# Substitutions in a nanobody against a Fusobacterium acetyltransferase

The target was a GNAT-family acetyltransferase from Fusobacterium.

Target sequence: MDIKLRKMEERDIPTIYQYIHKKYVKKYYEKEEEKQWQAHRNWYCFVLNSNSYFFYIIEREQEFIGTVRYELEEEKAIVSIYIREEYRNQGYAKLALLESISCLLKEVEVEGIFAHILQENECSQQVFLHCGFQKYKKEVYWKEIKVREDRNG

Starting nanobody, numbered sequentially: QVQLQESGGGLVQAGGSLRLSCTTSGFTSSIKTLSWFRQAPGEEREFVGAIRTRSGRTYYADSVKGRFTISRDNAKNTFYLQMNSLKTEDTAVYYCAAARYAHRNPGSLESYDYWGQGTQVTVSS

A model of the two together, with the target as the first chain:
């Protein structure tokens, strides 16, 4: 199974918008869609320049297959993962999640990672459990990150 | 939401000492890293040192190691830069900065969310 994670760049915003914020009705509402696109592009650009977000693009053979997003909150991170429908249930989510945790921890110290997973989304629950998350409470999963104490500090 | 105010700058002779203070106010419980930077005229802002608020671990630029020390007084919401054995090349505006997250590189400017206004330190020969 061959995937690559890379940091999201501004050039990825149209692709993310296409897959996550689908625009079926653009024929009738092109001016409104233009305003919605500009608002979302501005929001993604703001997020990309924020030190509280880490966005990773999941690629397979240079094809976009999904994203992993981390939002920092105090000493914790909140993870969201998106995989394109045609690539689901093939192990990509598990591999991407594990690799993205490694990427995140190279950038920032956190005590753990939360995931919000709907009760009906059993597939996602199993992926997170297999990645070392534990159910914390209804629709919330937690992975503790063991932070070594600084013996020199 | 977090405000920083430096004080303690001034004129000092080479070889002398000076202590800078940075008073923090507002929502300070969210701060994970406190740091000092400095900027000489015509130069970019340069990392001086930092402290992690949880662990107390400190970091220093090579140019100041052994001469400068960072400390905190949590009761006063104040952190300090003690500068000893000052040199003319230490002349700069000194800024304190605060970060909401413990990014791995404490010397990176983009890691910091809040900045003070700066205090001038001038070291005369």
């Amino acid at each position: 199974m061959d995937i690559k994670l890379r940091k999201m760049e501004e050039r990825d915003i149209p692709t993310i918008y296409q897959y996550i914020h689908k625009k079926y009705v653009k024929k009738y509402y092109e001016k409104e869609e233009e305003k919605q696109w500009q608002a979302h592009r501005n929001w993604y650009c703001f997020v990309l320049n924020s030190n509280s977000y880490f966005f990773y693009i999941i690629e397979r053979e240079q094809e976009f297959i999904g994203t992993v997003r981390y939002e920092l909150e105090e000493e914790k991170a909140i993870v969201s993962i998106y995989i394109r429908e045609e690539y689901r249930n093939q192990g990509y989510a598990k591999l991407a999640l594990l690799e993205s945790i490694s990427c995140l921890l190279k950038e920032v110290e956190v005590e753990g990672i939360f995931a919000h997973i709907l009760q009906e989304n059993e597939c996602s629950q199993q992926v997170f459990l297999h990645c070392g998350f534990q159910k914390y409470k209804k629709e919330v999963y937690w992975k503790e990150i063991k932070v070594r104490e600084d013996r020199n500090g | 939401q977090v405000q920083l105010q430096e004080s303690g700058g001034g004129l000092v002779q080479a070889g002398g000492s000076l202590r800078l203070s940075c008073t923090t106010s507002g929502f300070t419980s969210s701060i994970k890293t406190l740091s000092w930077f400095r900027q000489a005229p015509g130069e970019e802002r340069e990392f001086v040192g930092a402290i992690r608020t949880r662990s107390g671990r400190t970091y220093y630029a090579d140019s100041v190691k052994g001469r400068f020390t960072i400390s905190r007084d949590n009761a006063k919401n104040t952190f300090y830069l003690q500068m000893n054995s000052l040199k003319t090349e230490d002349t700069a505006v000194y800024y304190c900065a605060a970060a909401r997250y413990a990014h791995r590189n404490p010397g990176s400017l983009e890691s910091y969310d809040y900045w003070g206004q700066g205090t001038q330190v001038t070291v005369s020969s």

All structures and outcomes here were computed predictions, not laboratory measurements.

## Methionine in place of Arg54

Methionine in place of the binder's Arg54, in CDR2, was expected to reduce affinity. The arginine had formed salt bridges with the target's Glu75 and Glu111. The variant could not be placed reliably, but methionine is uncharged, so losing those ion pairs was the likely cost.

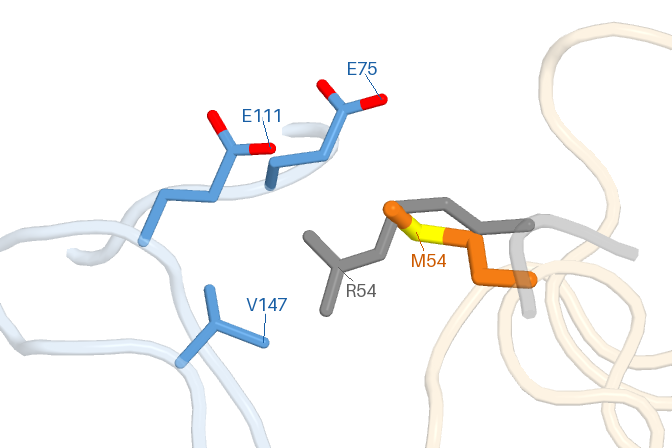
Methionine (orange) in place of Arg54 (gray), with target residues Glu75, Glu111 and Val147 (blue). These views use one predicted model apiece and draw its polar contacts as dashes; only those that persist from model to model count as bonds in the text.

## Lysine in place of Arg104

With lysine in place of Arg104, in CDR3, predicted binding was essentially unchanged, and arginine was retained. It had lain against target residues Lys106, Glu107 and Glu109, forming a salt bridge with Glu109 and hydrogen bonds to the backbones of Leu105 and Glu107. Lysine's contacts were uncertain, though another long, positive side chain could plausibly serve similarly.

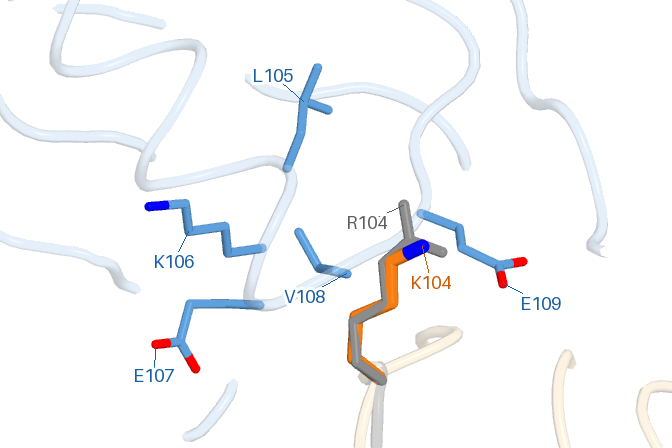
Lysine in place of Arg104, with target residues Leu105 through Glu109.

## Serine in place of Arg100

The predicted effect of serine in place of Arg100, in CDR3, was negative. The arginine had only grazed the target's Asn51, Ser52 and Glu74, and the variant had no dependable model, so the contacts left this result unexplained.

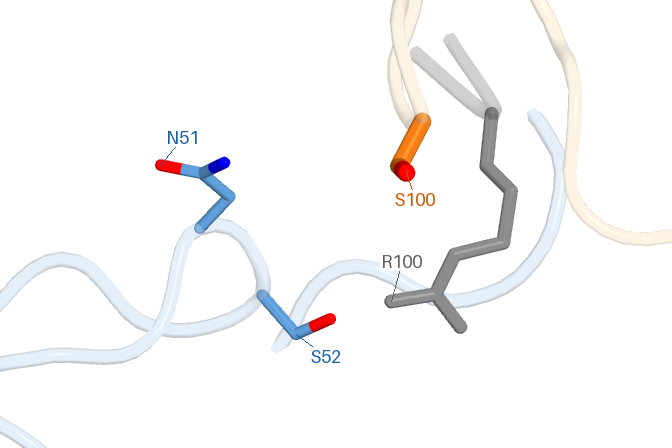
Serine in place of Arg100, with the target's Asn51 and Ser52.

## Threonine in place of Arg104

Threonine in place of the binder's Arg104 was predicted to destabilize the complex. Its position was unresolved, but a short, neutral side chain cannot reproduce the salt bridge to the target's Glu109. Together with the tolerance of lysine, this suggested a need for reach, positive charge or both.

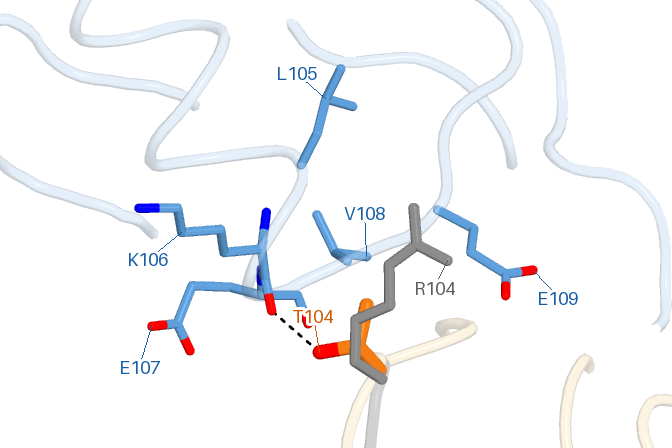
Threonine in place of Arg104, with target residues Leu105 through Glu109.

## Tyrosine in place of Lys32

Predicted binding was reduced by tyrosine in place of Lys32, in CDR1. The lysine had rested against Glu74 and Glu75 in a target loop. No trustworthy arrangement emerged for the variant; a bulky, neutral ring probably suited this acidic pair less well than a flexible cation.

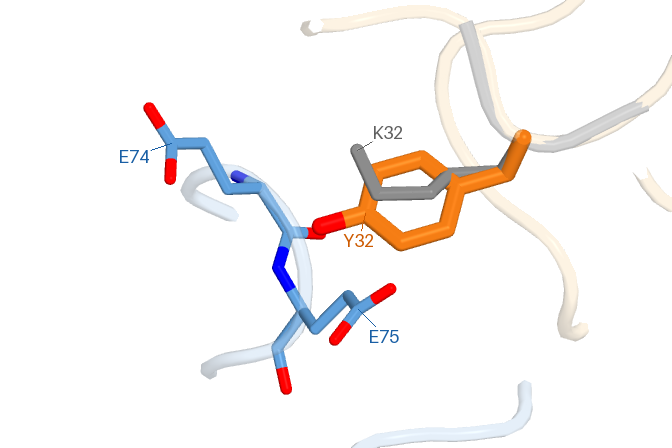
Tyrosine in place of Lys32, overlaid on the earlier design's pose, with the target's Glu74 and Glu75.

## Glycine in place of Ser111

Glycine in place of Ser111, in CDR3, had a negative predicted effect. The serine had hydrogen-bonded to the target's Asn51 through its backbone, which glycine could also do in principle. The variant's geometry was uncertain, and greater loop flexibility was only a possible explanation.

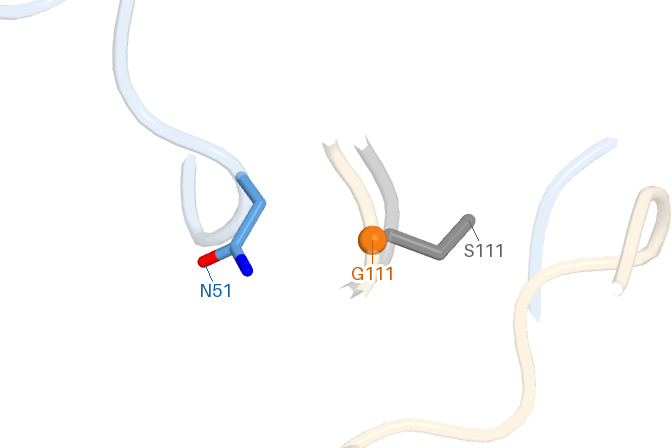
Glycine in place of Ser111, with the target's Asn51.

## Glycine in place of Arg52

Glycine in place of Arg52, in CDR2, was expected to reduce affinity. The arginine's marginal contact with the target's Glu109 hardly accounted for this, and the variant's contacts could not be assigned. Removing the side chain may have weakened longer-range attraction or loosened the loop.

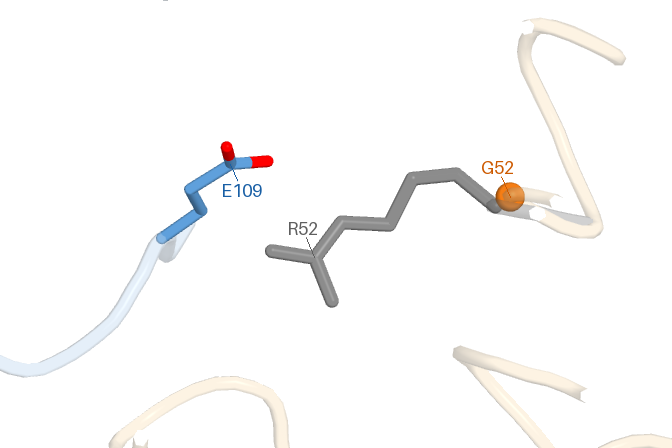
Glycine in place of Arg52, overlaid on the earlier design's pose, with the target's Glu109.

## Phenylalanine in place of Arg57

Phenylalanine in place of Arg57, also in CDR2, was predicted to destabilize the complex. The arginine had leaned on the target's Asp150 and formed a salt bridge with it. The ring's placement was unclear, but its inability to pair with a carboxylate offered a likely reason.

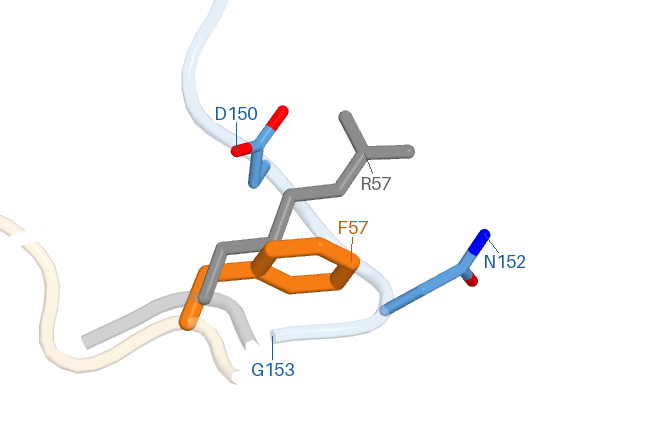
Phenylalanine in place of Arg57, overlaid on the earlier design's pose, with the target's Asp150, Asn152 and Gly153.

## Serine in place of Glu110

With serine in place of Glu110, in CDR3, predicted binding was improved, and this variant replaced the starting nanobody as the best design so far. Both residues hydrogen-bonded through their backbone to the target's Asn51, so direct contacts did not explain the gain. Removing a negative charge may have eased repulsion from the glutamate-rich site.

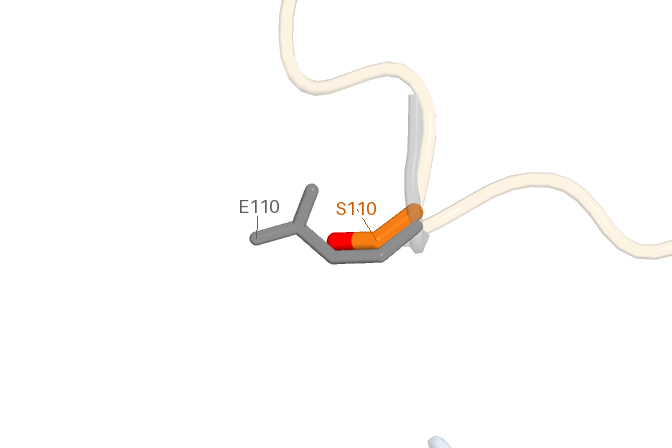
Serine in place of Glu110, with no target residue near enough to be drawn.

## Alanine in place of His103

Alanine in place of His103, in CDR3, was expected to reduce affinity sharply relative to the best design so far. The histidine had nestled against the target's Asn51 and hydrogen-bonded to its backbone. Although the variant gave no reliable structure, a methyl group presumably left empty much of the space the ring had filled.

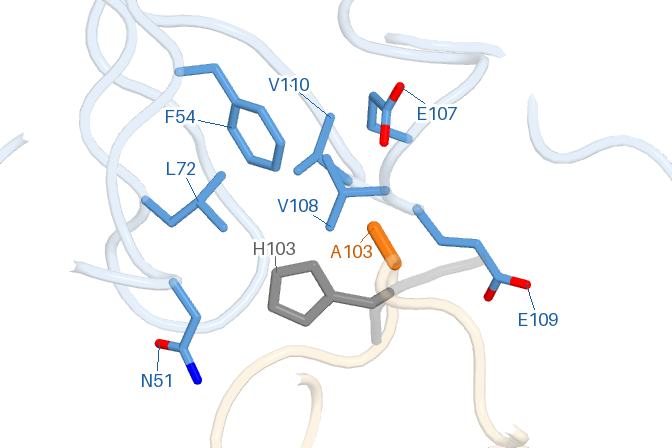
Alanine in place of His103, overlaid on the earlier design's pose, with target residues including Asn51, Phe54, Leu72 and Val108.

## Aspartate in place of Tyr101

The predicted effect of aspartate in place of Tyr101, in CDR3, was strongly negative. The tyrosine had covered the target's Asn51, Ser52 and Leu72. Aspartate could not be located with confidence; it probably both sacrificed that packing and brought unfavorable charge to an acidic surface.

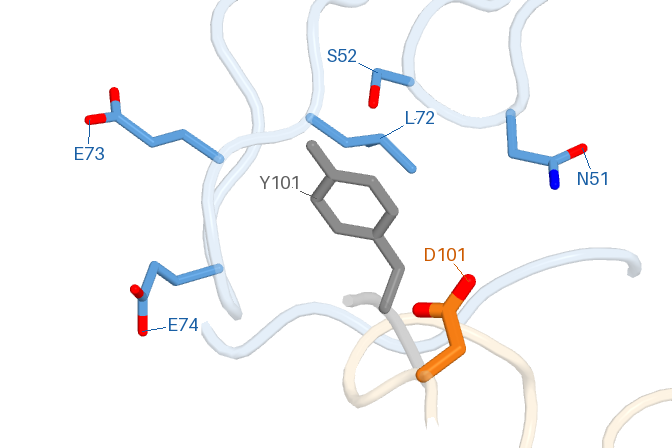
Aspartate in place of Tyr101, with the target's Asn51, Ser52, Leu72, Glu73 and Glu74.

## Threonine in place of Ser110

Threonine in place of the binder's Ser110 left predicted binding about the same, and serine stayed. The backbone hydrogen bond from this position to the target's Asn51 persisted. The one from the binder's Ser111 disappeared, suggesting that it was dispensable.

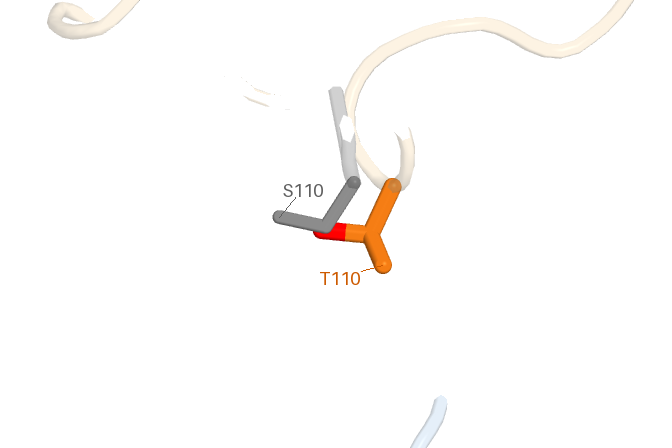
Threonine in place of Ser110, with no target residue near enough to be drawn.

## Arginine in place of Ala102

Arginine in place of Ala102, in CDR3, was expected to enhance affinity greatly, and it joined Ser110 in the best design so far. Alanine had touched the target's Glu109 and shared a backbone-to-backbone hydrogen bond with it. Arginine kept both contacts and added salt bridges to the target's Glu75, Glu109 and Glu149, while the binder's Lys32 gained one to the target's Glu74. The long, positive side chain apparently reached a cluster of carboxylates without disturbing the backbone pairing.

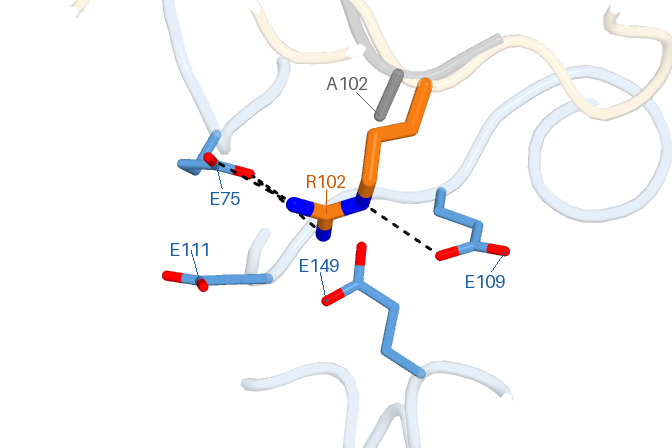
Arginine in place of Ala102, with the target's Glu75, Glu109, Glu111 and Glu149.

## Tryptophan in place of Arg104

Tryptophan in place of the binder's Arg104 was predicted to destabilize the complex severely. Arginine had run along target residues Leu105 through Glu109, combining hydrogen bonds, packing and a salt bridge where a helix gives way to a loop. The variant's fit was uncertain, but a rigid, neutral indole seemed a poor replacement for a flexible cation, despite its size.

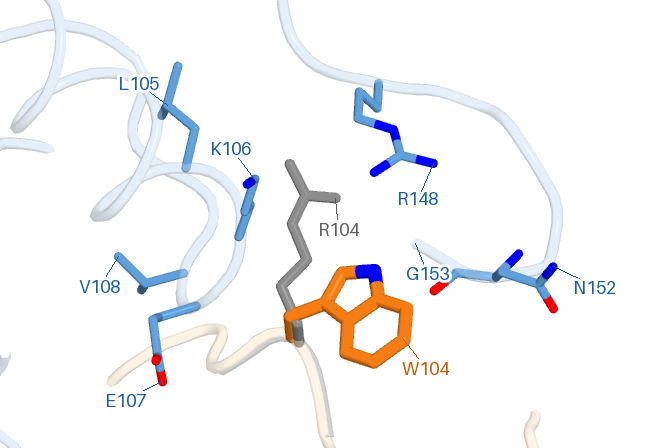
Tryptophan in place of Arg104, with target residues including Leu105 through Val108 and Arg148.

## Threonine in place of Ser110, alongside Arg102

In the binder now carrying Arg102, threonine in place of Ser110 had a roughly neutral predicted effect and was not kept. The backbone hydrogen bond to the target's Asn51 remained. Elsewhere, the binder's Arg57 met the target's Arg151, and the binder's Tyr59 touched and hydrogen-bonded to the target's Asp150. These extra contacts brought no evident advantage.

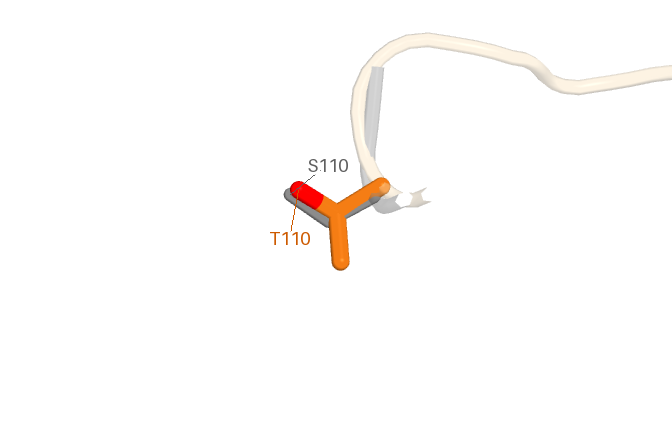
Threonine in place of Ser110, with no target residue close enough to appear.

## Histidine in place of Arg102

Predicted binding was reduced with histidine in place of the binder's Arg102. Histidine preserved the packing and backbone pairing with the target's Glu109 and made another hydrogen bond to it. However, all of the arginine's salt bridges vanished, as did that between the binder's Lys32 and the target's Glu74. A shorter, mostly neutral side chain apparently could not make up for the lost ion pairs.

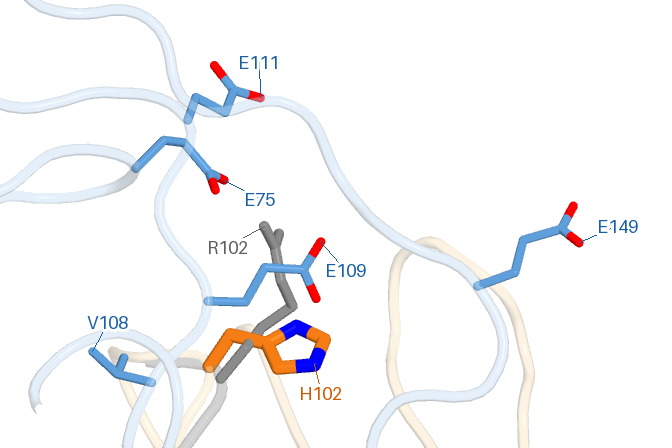
Histidine in place of Arg102, with the target's Glu75, Val108, Glu109, Glu111 and Glu149.

## Phenylalanine in place of His103

Phenylalanine in place of the binder's His103 was predicted to stabilize the complex and was carried forward. It gave up histidine's hydrogen bond to the backbone of the target's Asn51, but stayed against that residue and also engaged the target's Phe54, Leu72 and Val108. The binder's Tyr101 regained contact with the same asparagine. Fuller coverage of this hydrophobic patch probably outweighed the lost bond.

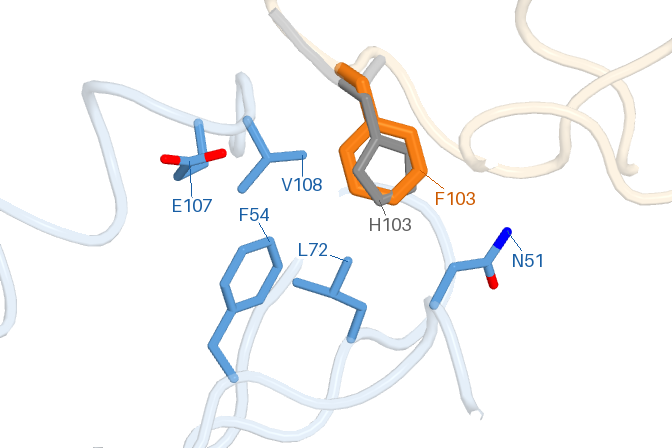
Phenylalanine in place of His103, with the target's Asn51, Phe54, Leu72, Glu107 and Val108.

## Arg102, Phe103 and Ser110 together

The best design overall carried arginine in place of Ala102, phenylalanine in place of His103 and serine in place of Glu110. Its predicted binding was greatly improved over the start, and its interface was modelled with confidence.

Final sequence: QVQLQESGGGLVQAGGSLRLSCTTSGFTSSIKTLSWFRQAPGEEREFVGAIRTRSGRTYYADSVKGRFTISRDNAKNTFYLQMNSLKTEDTAVYYCAAARYRFRNPGSLSSYDYWGQGTQVTVSS

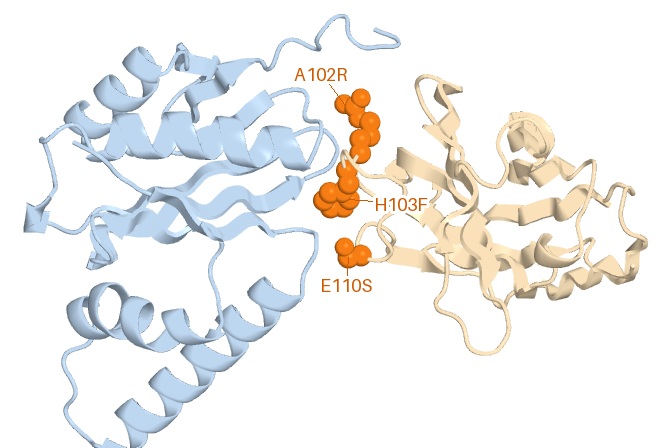
The final complex, with the target pale blue, the binder pale orange and the substituted side chains as orange spheres.

## What the predictions favored

The predictions favored a CDR3 with aromatic rings at binder positions 101 and 103, facing the target around Asn51 and Leu72, interleaved with long, positive side chains at 102 and 104 near the target's Glu109. Phenylalanine was preferred at 103 and arginine at 102, while either arginine or lysine suited 104.

Around this core, they favored keeping the binder's Lys32 and Arg54, which finally paired with the target's Glu74 and Glu111 respectively, along with the binder's Arg52, Arg57 and Arg100. Binder position 110 did best with a small, neutral serine or threonine.

The predictions argued against acidic residues at binder positions 101 and 110, removal of the positive side chains, alanine at 103, a short or bulky neutral residue at 104, and glycine at 111.